Substitutions in a minibinder designed against a DUF3010 domain-containing protein

The target is a DUF3010 domain-containing protein from Gammaproteobacteria. Its site combines a strand available for backbone pairing, a neighbouring helix, and a loop-and-helix patch bearing arginine and phenylalanine side chains. All structures and effects on binding described here are computed rather than measured, and reflect a structure prediction model's assessment of the interface.

Target sequence: MKICAVELRSNEAIVCLLSLKDGLFDLPQCRTQKFIMQDSLDNEQMRDFQFAFKKLLDDYKVERVVIRTRETRGKFAGSSVGFKLESAIQLIEGLEVDFMTNADIKQKLKRNPMGIDFRATGLRQFQEAAFTTGYAYLGKY

Starting sequence of the 79-residue binder: MSEEMKNLLKALEEYLRDVWEDVKAGKNQGEQEPPQVMGKGSSSEKESLNRILAFLGRIKSEEEYERSLRELREFFESQ

Predicted starting complex, target first:
């Protein structure tokens, strides 16, 4: 299964492709590491984001998107722009979207510890949260 | 400068710093495109920003990091 893991923060969507086939974990090449929204009140920019995100998924034959959830209220609530980007992804026609909470990720990593150092992945440092989300999602029960 | 432009500048400064930290750590990034920035501008402004963005991912020294940061800030000051 090839997935696109997503962390939404500030005005950014940070992405990481991961796959697990026949028990073999892999980090597929990906041309894009993040999308940056400039003005989420501009309908055309929001449509452009949705189109660009879908195009990335189609070009890399991604089967599912996995999004790290954020709180909607309180001191640590996610940004409003981030929730708008999340919604744009969810509304992509025919796309399967799953969510991972911080608690879900912690439990999965407890049962399936990472066997590699993130620094050895070659990913950008800012991709670590997205990578961790996808790794946890793909881990066996 | 508008709040949206301030937020964009901040995001790009963070990206540039992240690239510089990777360079210092000796990481090989391979062939990657710059961040996809959603937005409209004049054709000339869009091209200028895209040129700056492309170089941000290719800095190799502290001097290049500092020069790129200054160019980025100057671009946004001219908006």
């Amino acid at each position: 299964m090839k997935i696109c893991a997503v962390e939404l923060r500030s005005n950014e969507a940070i992405v990481c492709l991961l796959s697990l086939k026949d028990g073999l974990f892999d980090l597929p090449q990906c041309r894009t590491q993040k999308f940056i929204m400039q003005d989420s009140l501009d309908n055309e920019q929001m449509r452009d984001f949705q189109f660009a995100f879908k195009k990335l998924l189609d070009d890399y034959k991604v089967e599912r998107v996995v999004i790290r959830t954020r709180e909607t209220r309180g001191k640590f609530a996610g940004s409003s722009v981030g929730f708008k980007l999340e919604s744009a992804i969810q509304l992509i026609e025919g796309l399967e979207v799953d969510f991972m909470t911080n608690a879900d990720i912690k439990q999965k990593l407890k049962r399936n510890p990472m066997g590699i150092d993130f620094r050895a992945t070659g990913l950008r440092q800012f991709q670590e949260a997205a990578f961790t989300t996808g790794y946890a999602y793909l881990g066996k029960y | 400068m508008s709040e949206e432009m301030k937020n964009l500048l901040k995001a790009l400064e963070e990206y540039l710093r992240d690239v510089w930290e990777d360079v210092k750590a000796g990481k090989n990034q391979g062939e990657q495109e710059p961040p996809q920035v959603m937005g409209k501008g004049s054709s000339s402004e869009k091209e200028s920003l895209n040129r700056i963005l492309a170089f941000l991912g290719r800095i190799k020294s502290e001097e290049e990091y500092e020069r790129s940061l200054r160019e980025l800030r100057e671009f946004f000051e001219s908006q």

In the starting model, binder Gln36 and Met38 form backbone hydrogen bonds along the target from Lys34 to Gln38. The binder's first helix runs past target Gln38 and Ile36 to Phe126 and Arg124. Every substitution is in the binder, and each variant is compared with the parent sequence, the best design up to that point.

Changing glutamate 4 to serine gives a far better predicted binder, which becomes the parent sequence. Near the start of the first helix, Glu4 lies against target Gln38 and Asp39, placing like charges close together. Serine still touches both and adds a hydrogen bond to Gln38, so the gain probably reflects relief of repulsion along with a better polar fit.

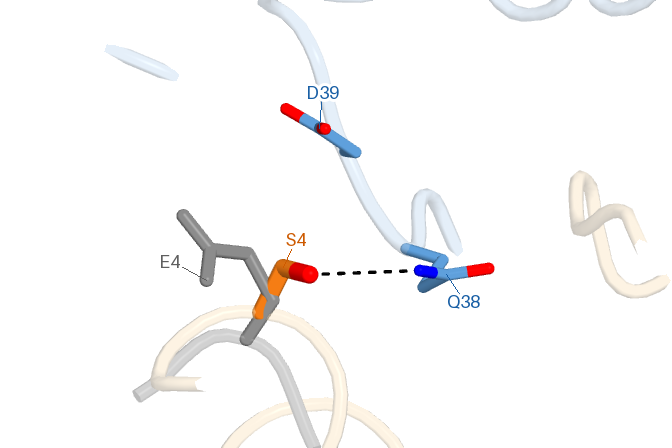
Glutamate 4 (gray) to serine (orange), with target Gln38 and Asp39 in blue. Only one of the repeated predictions is pictured each time, with dashes for its possible hydrogen bonds; the text goes by what most predictions agree on, which may be fewer bonds.

With valine 19 to glutamine, the variant is a far poorer predicted binder and is discarded. Val19, in the first helix, rests against target Arg124, whereas the variant cannot be placed reliably on the target. A compact nonpolar group may suit the arginine's hydrocarbon stem better than a longer, polar amide does.

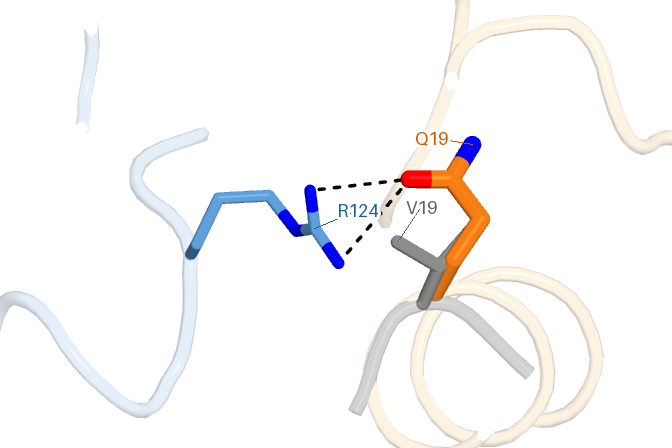
Valine 19 to glutamine, with target Arg124.

Combining serine 4 to glutamate with glutamine 29 to serine yields a far poorer predicted binder, and neither substitution is kept. In the parent, Ser4 hydrogen-bonds to target Gln38 and loop residue Gln29 touches target Arg124; the variant has no dependable pose. Restoring the acid beside target Asp39 undoes the earlier gain and could account for the loss, leaving the effect of Ser29 unresolved.

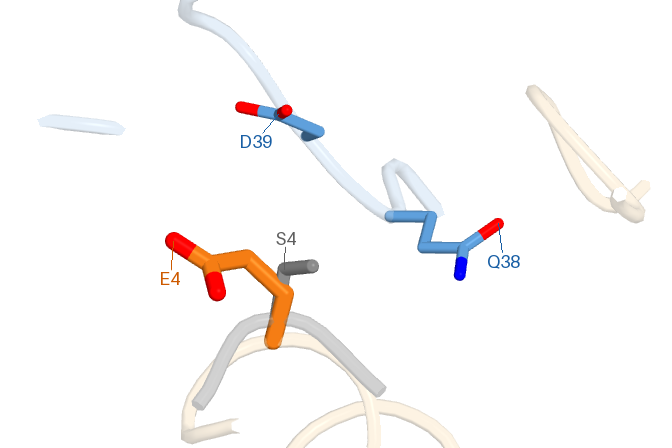
Serine 4 to glutamate, with target Gln38 and Asp39.

The variant carrying leucine 56 to glycine is a far better predicted binder and becomes the parent sequence. Neither residue at this second-helix position makes steady contact with the target. Elsewhere, binder Asp22 trades its salt bridge with target Arg124 for a hydrogen bond to the backbone of target Gln125, and binder Leu8 leaves target Ile36. Glycine usually destabilizes helices, but removing bulk here may let the binder settle differently; the contacts do not establish the cause.

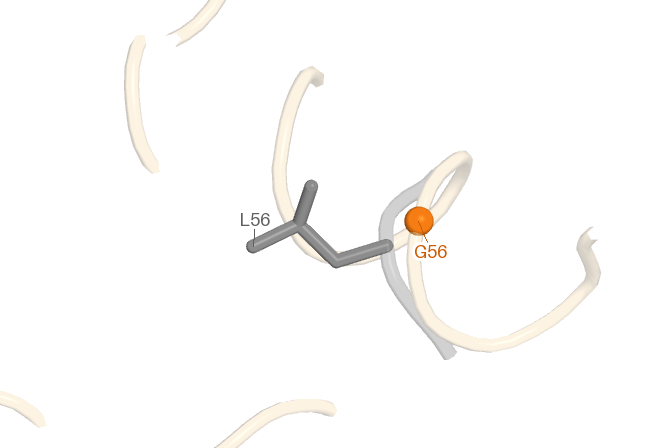
Leucine 56 to glycine, with no target residue near enough to be drawn.

Valine 37 to phenylalanine makes a far poorer predicted binder, so valine stays. Both side chains, on the binder's strand, only graze target Ile36, and the variant loses the contact between binder Met5 and target Gln38. The ring adds nothing to the interface and may displace the start of the first helix.

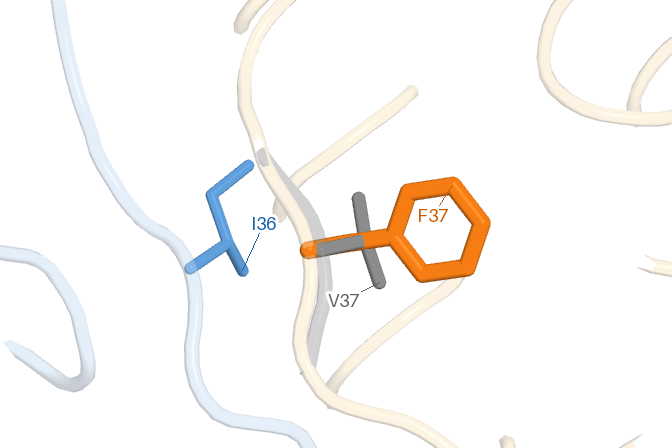
Valine 37 to phenylalanine, with target Ile36.

A change of methionine 38 to tyrosine produces a far poorer predicted binder and is not retained. Met38 pairs through its backbone with target Ile36 and Gln38 while nestling against target Met37, Asp48 and Phe49. Tyrosine preserves all this and also reaches target Phe35 and Ala52, and binder Asp22 regains its salt bridge with target Arg124. The added contacts do not explain the loss, although a rigid ring may fit less comfortably than flexible methionine.

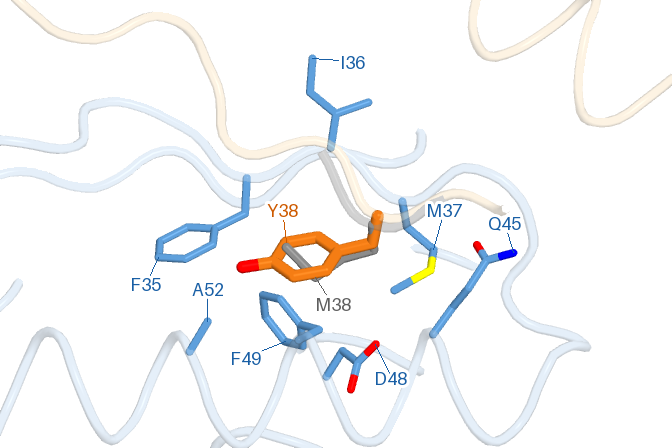
Methionine 38 to tyrosine, with target Phe35, Met37, Asp48, Phe49 and Ala52 among the residues drawn.

Alanine 11 to arginine results in a far poorer predicted binder, leaving the parent sequence unchanged. Ala11 sits where the first helix meets target Ile36, and with arginine the model finds no convincing arrangement of the complex. A long, charged side chain is probably hard to accommodate at this close nonpolar contact.

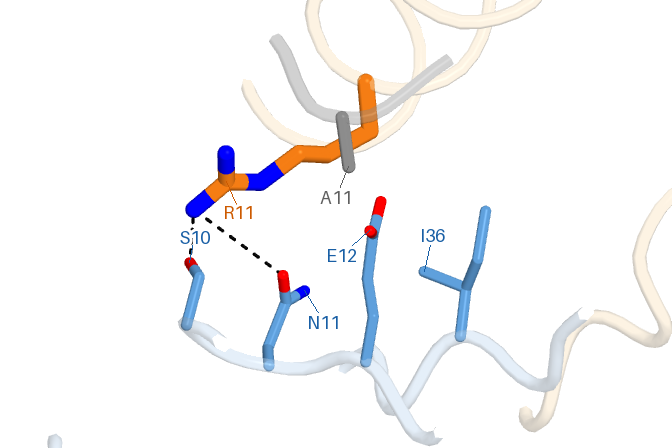
Alanine 11 to arginine, with target Ser10, Asn11, Glu12 and Ile36.

The variant with aspartate 22 to leucine is a far poorer predicted binder and is set aside. Asp22, late in the first helix, hydrogen-bonds to the backbone of target Gln125. A leucine side chain cannot make that bond, which may explain the result, though the variant's placement is too uncertain to show its contacts.

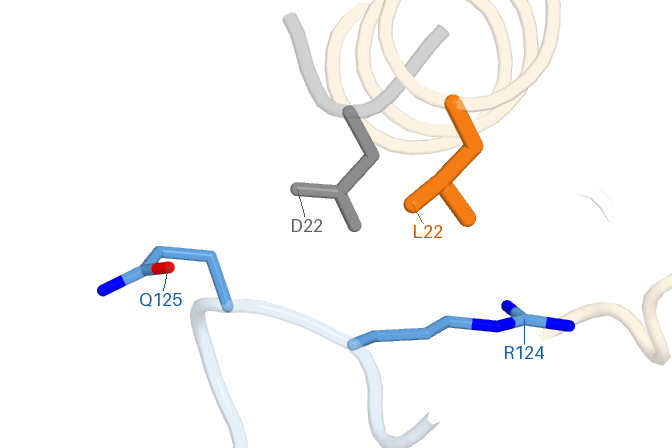
Aspartate 22 to leucine, with target Arg124 and Gln125.

Together, serine 48 to glutamate and glycine 57 to alanine give a better predicted binder, and both enter the parent sequence. Both lie in the second helix. Binder position 48 has no steady target contact before or after, while position 57 keeps its backbone hydrogen bond to target Arg124. Each new residue favors a helix more than the one it replaces, so a steadier helix is plausible, but neither can be credited alone.

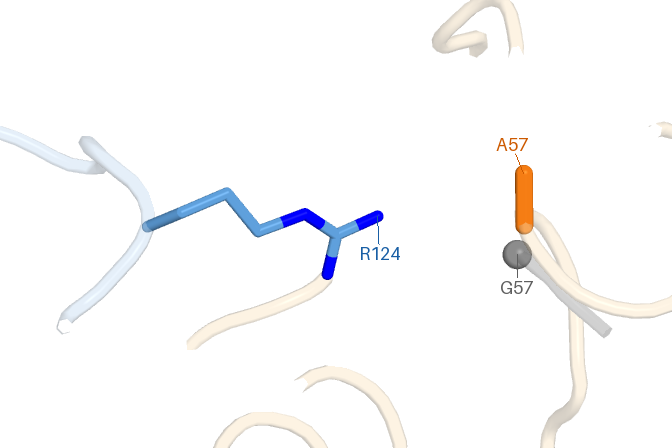
Glycine 57 to alanine, with target Arg124.

Changing methionine 38 to glutamate gives a far poorer predicted binder, which is dropped. Methionine lies against target Met37, Asp48 and Phe49, but no trustworthy complex emerges with glutamate. A carboxylate would probably be unwelcome both among the nonpolar side chains and beside the negative charge of Asp48.

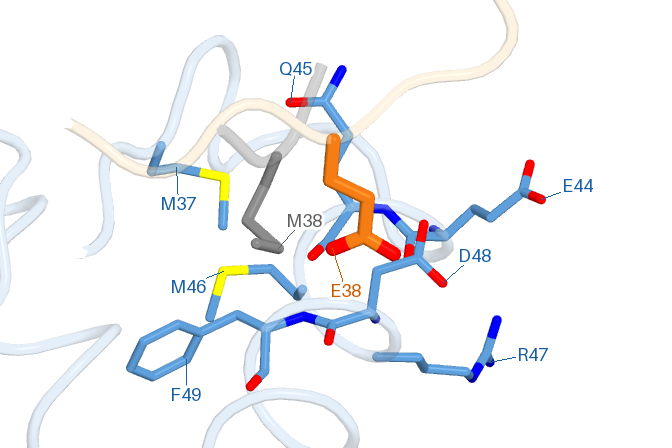
Methionine 38 to glutamate, laid onto the parent's pose, with target residues including Met37, Asp48 and Phe49.

With methionine 38 to asparagine, the design is a far poorer predicted binder, and methionine remains. Asparagine retains the backbone pairing and touches target Met37 and Phe49, but no longer Asp48. Binder Gln36 shifts from target Thr32 to Ala52, binder Met5 leaves target Gln38, and binder Gln32 settles against target Arg124. Taken with tyrosine and glutamate, this suggests that the position needs methionine's combination of reach, flexibility and nonpolar character.

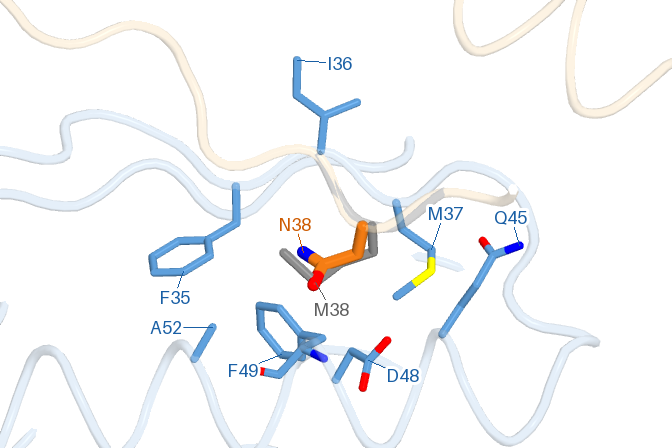
Methionine 38 to asparagine, with target residues including Ile36, Met37, Asp48 and Phe49.

Pairing aspartate 18 to glutamate with asparagine 28 to aspartate yields a comparable predicted binder, and the parent sequence stands. In the first helix, Glu18 keeps the contact with target Phe126 and adds salt bridges to target Arg9 and Lys34. Loop position 28, previously without a steady contact, now brushes target Arg124, and binder Glu14 is no longer close to the like charge of target Glu12. These seemingly favorable changes bring no net gain, perhaps because exposed charges interact nearly as well with water.

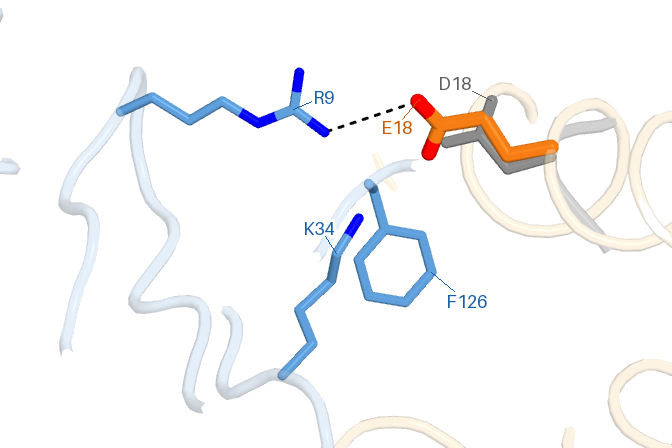
Aspartate 18 to glutamate, with target Arg9, Lys34 and Phe126.

Glutamine 32 to histidine makes neither a better nor a poorer predicted binder and is not adopted. Gln32, in the loop before the binder's strand, touches target Gln33 and hydrogen-bonds to target Arg124. Histidine instead leans against Arg124, which may compensate for the interactions it gives up.

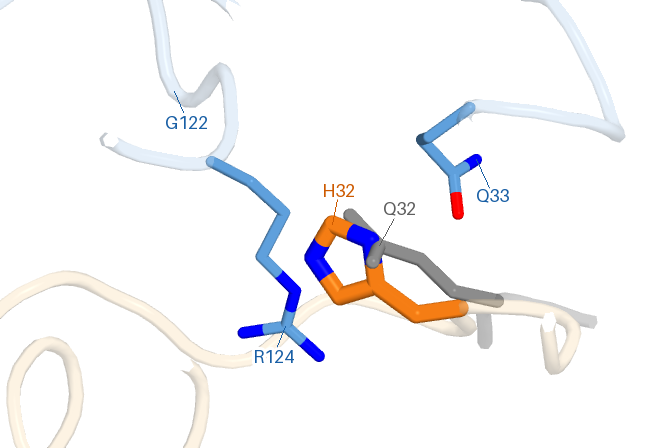
Glutamine 32 to histidine, with target Gln33, Gly122 and Arg124.

The leucine 8 to asparagine variant is a far poorer predicted binder, so leucine is kept. Leu8, in the first helix, lies against target Gln38, and asparagine adds hydrogen bonds to that residue's side chain and backbone. Binder Val37 and Met38 also gain contacts nearby, but binder Ser4 loses its hold on target Gln38 and Asp39. The new bonds apparently fail to repay the loss of that anchor and of leucine's nonpolar bulk.

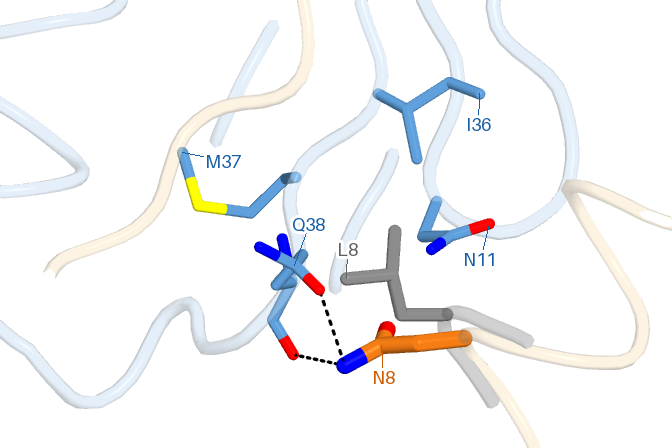
Leucine 8 to asparagine, with target Asn11, Ile36, Met37 and Gln38.

Lysine 40 to histidine gives a predicted binder on a par with the parent sequence, which is retained. Both residues, in the loop after the strand, hydrogen-bond through their backbone to target Gln38. Histidine also rests against target Gln38 and Asp42 and hydrogen-bonds to target Asp42 and Gln45. Why these additions bring no benefit is not evident from the contacts.

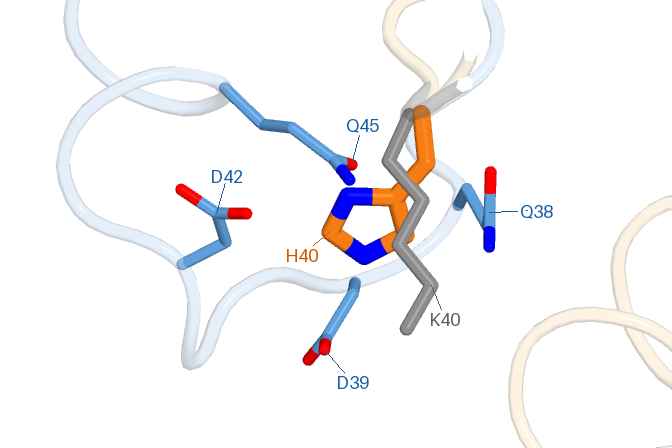
Lysine 40 to histidine, with target Gln38, Asp39, Asp42 and Gln45.

A variant combining aspartate 18 to glycine and alanine 57 to isoleucine is a poorer predicted binder and is not carried forward. Gly18 gives up the contact with target Phe126 and only skims target Arg124, while Ile57 loses the backbone hydrogen bond to Arg124. That arginine leaves binder Val19 and gains contacts with binder Tyr15 and Gln32. Binder Asp22 loses its bond to target Gln125, and binder Leu8 regains target Ile36. Rearrangement around the arginine may underlie the decline, but the two substitutions cannot be separated.

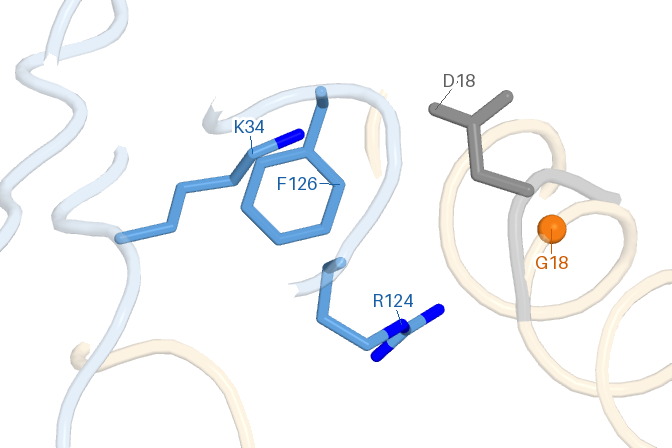
Aspartate 18 to glycine, with target Lys34, Arg124 and Phe126.

Changing glutamine 32 to phenylalanine leaves a roughly equivalent predicted binder, and glutamine stays. The ring keeps the contact with target Gln33 and lies against target Arg124 in place of the hydrogen bond. As with histidine, surface contact with the arginine appears to serve about as well as bonding to it.

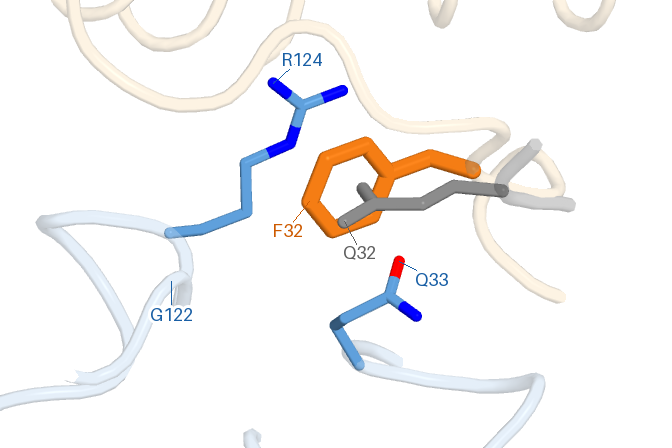
Glutamine 32 to phenylalanine, with target Gln33, Gly122 and Arg124.

The best design overall carries glutamate 4 to serine, serine 48 to glutamate, leucine 56 to glycine and glycine 57 to alanine. It is a far better predicted binder than the starting design, and its interface is modelled with confidence.

Final sequence: MSESMKNLLKALEEYLRDVWEDVKAGKNQGEQEPPQVMGKGSSSEKEELNRILAFGARIKSEEEYERSLRELREFFESQ

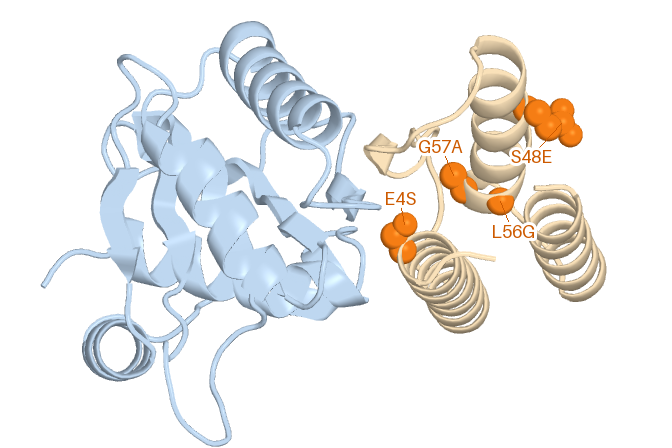
The final complex, with the target in pale blue, the binder in pale orange and side chains that differ from the start as orange spheres.

The predictions favor a binder whose Gln36 and Met38 pair with the target backbone from Lys34 to Gln38, with a flexible, nonpolar side chain at binder position 38 against target Met37 and Phe49. Along the first helix, they favor a small, neutral hydrogen-bonding residue at position 4 and leucine at 8 beside target Gln38, and alanine at 11 against target Ile36. Farther along, compact Val19 meets target Arg124, Asp22 bonds to the backbone of target Gln125, and Tyr15 and Asp18 cover target Phe126. In the second helix, glycine is preferred to leucine at 56, and Glu48 and Ala57 are favored as a pair. Binder loop positions 32 and 40 tolerate the rings tried there.

The predictions disfavor an acid at binder position 4 or 38, near the target's aspartates, and bulky replacements at 11, 37 or 38. They also disfavor amides in place of the nonpolar side chains at 8, 19 and 38, and leucine at 22. Extra hydrogen bonds or salt bridges do not in themselves make a better predicted binder, and preserving the fit of the strand and first helix appears to matter more.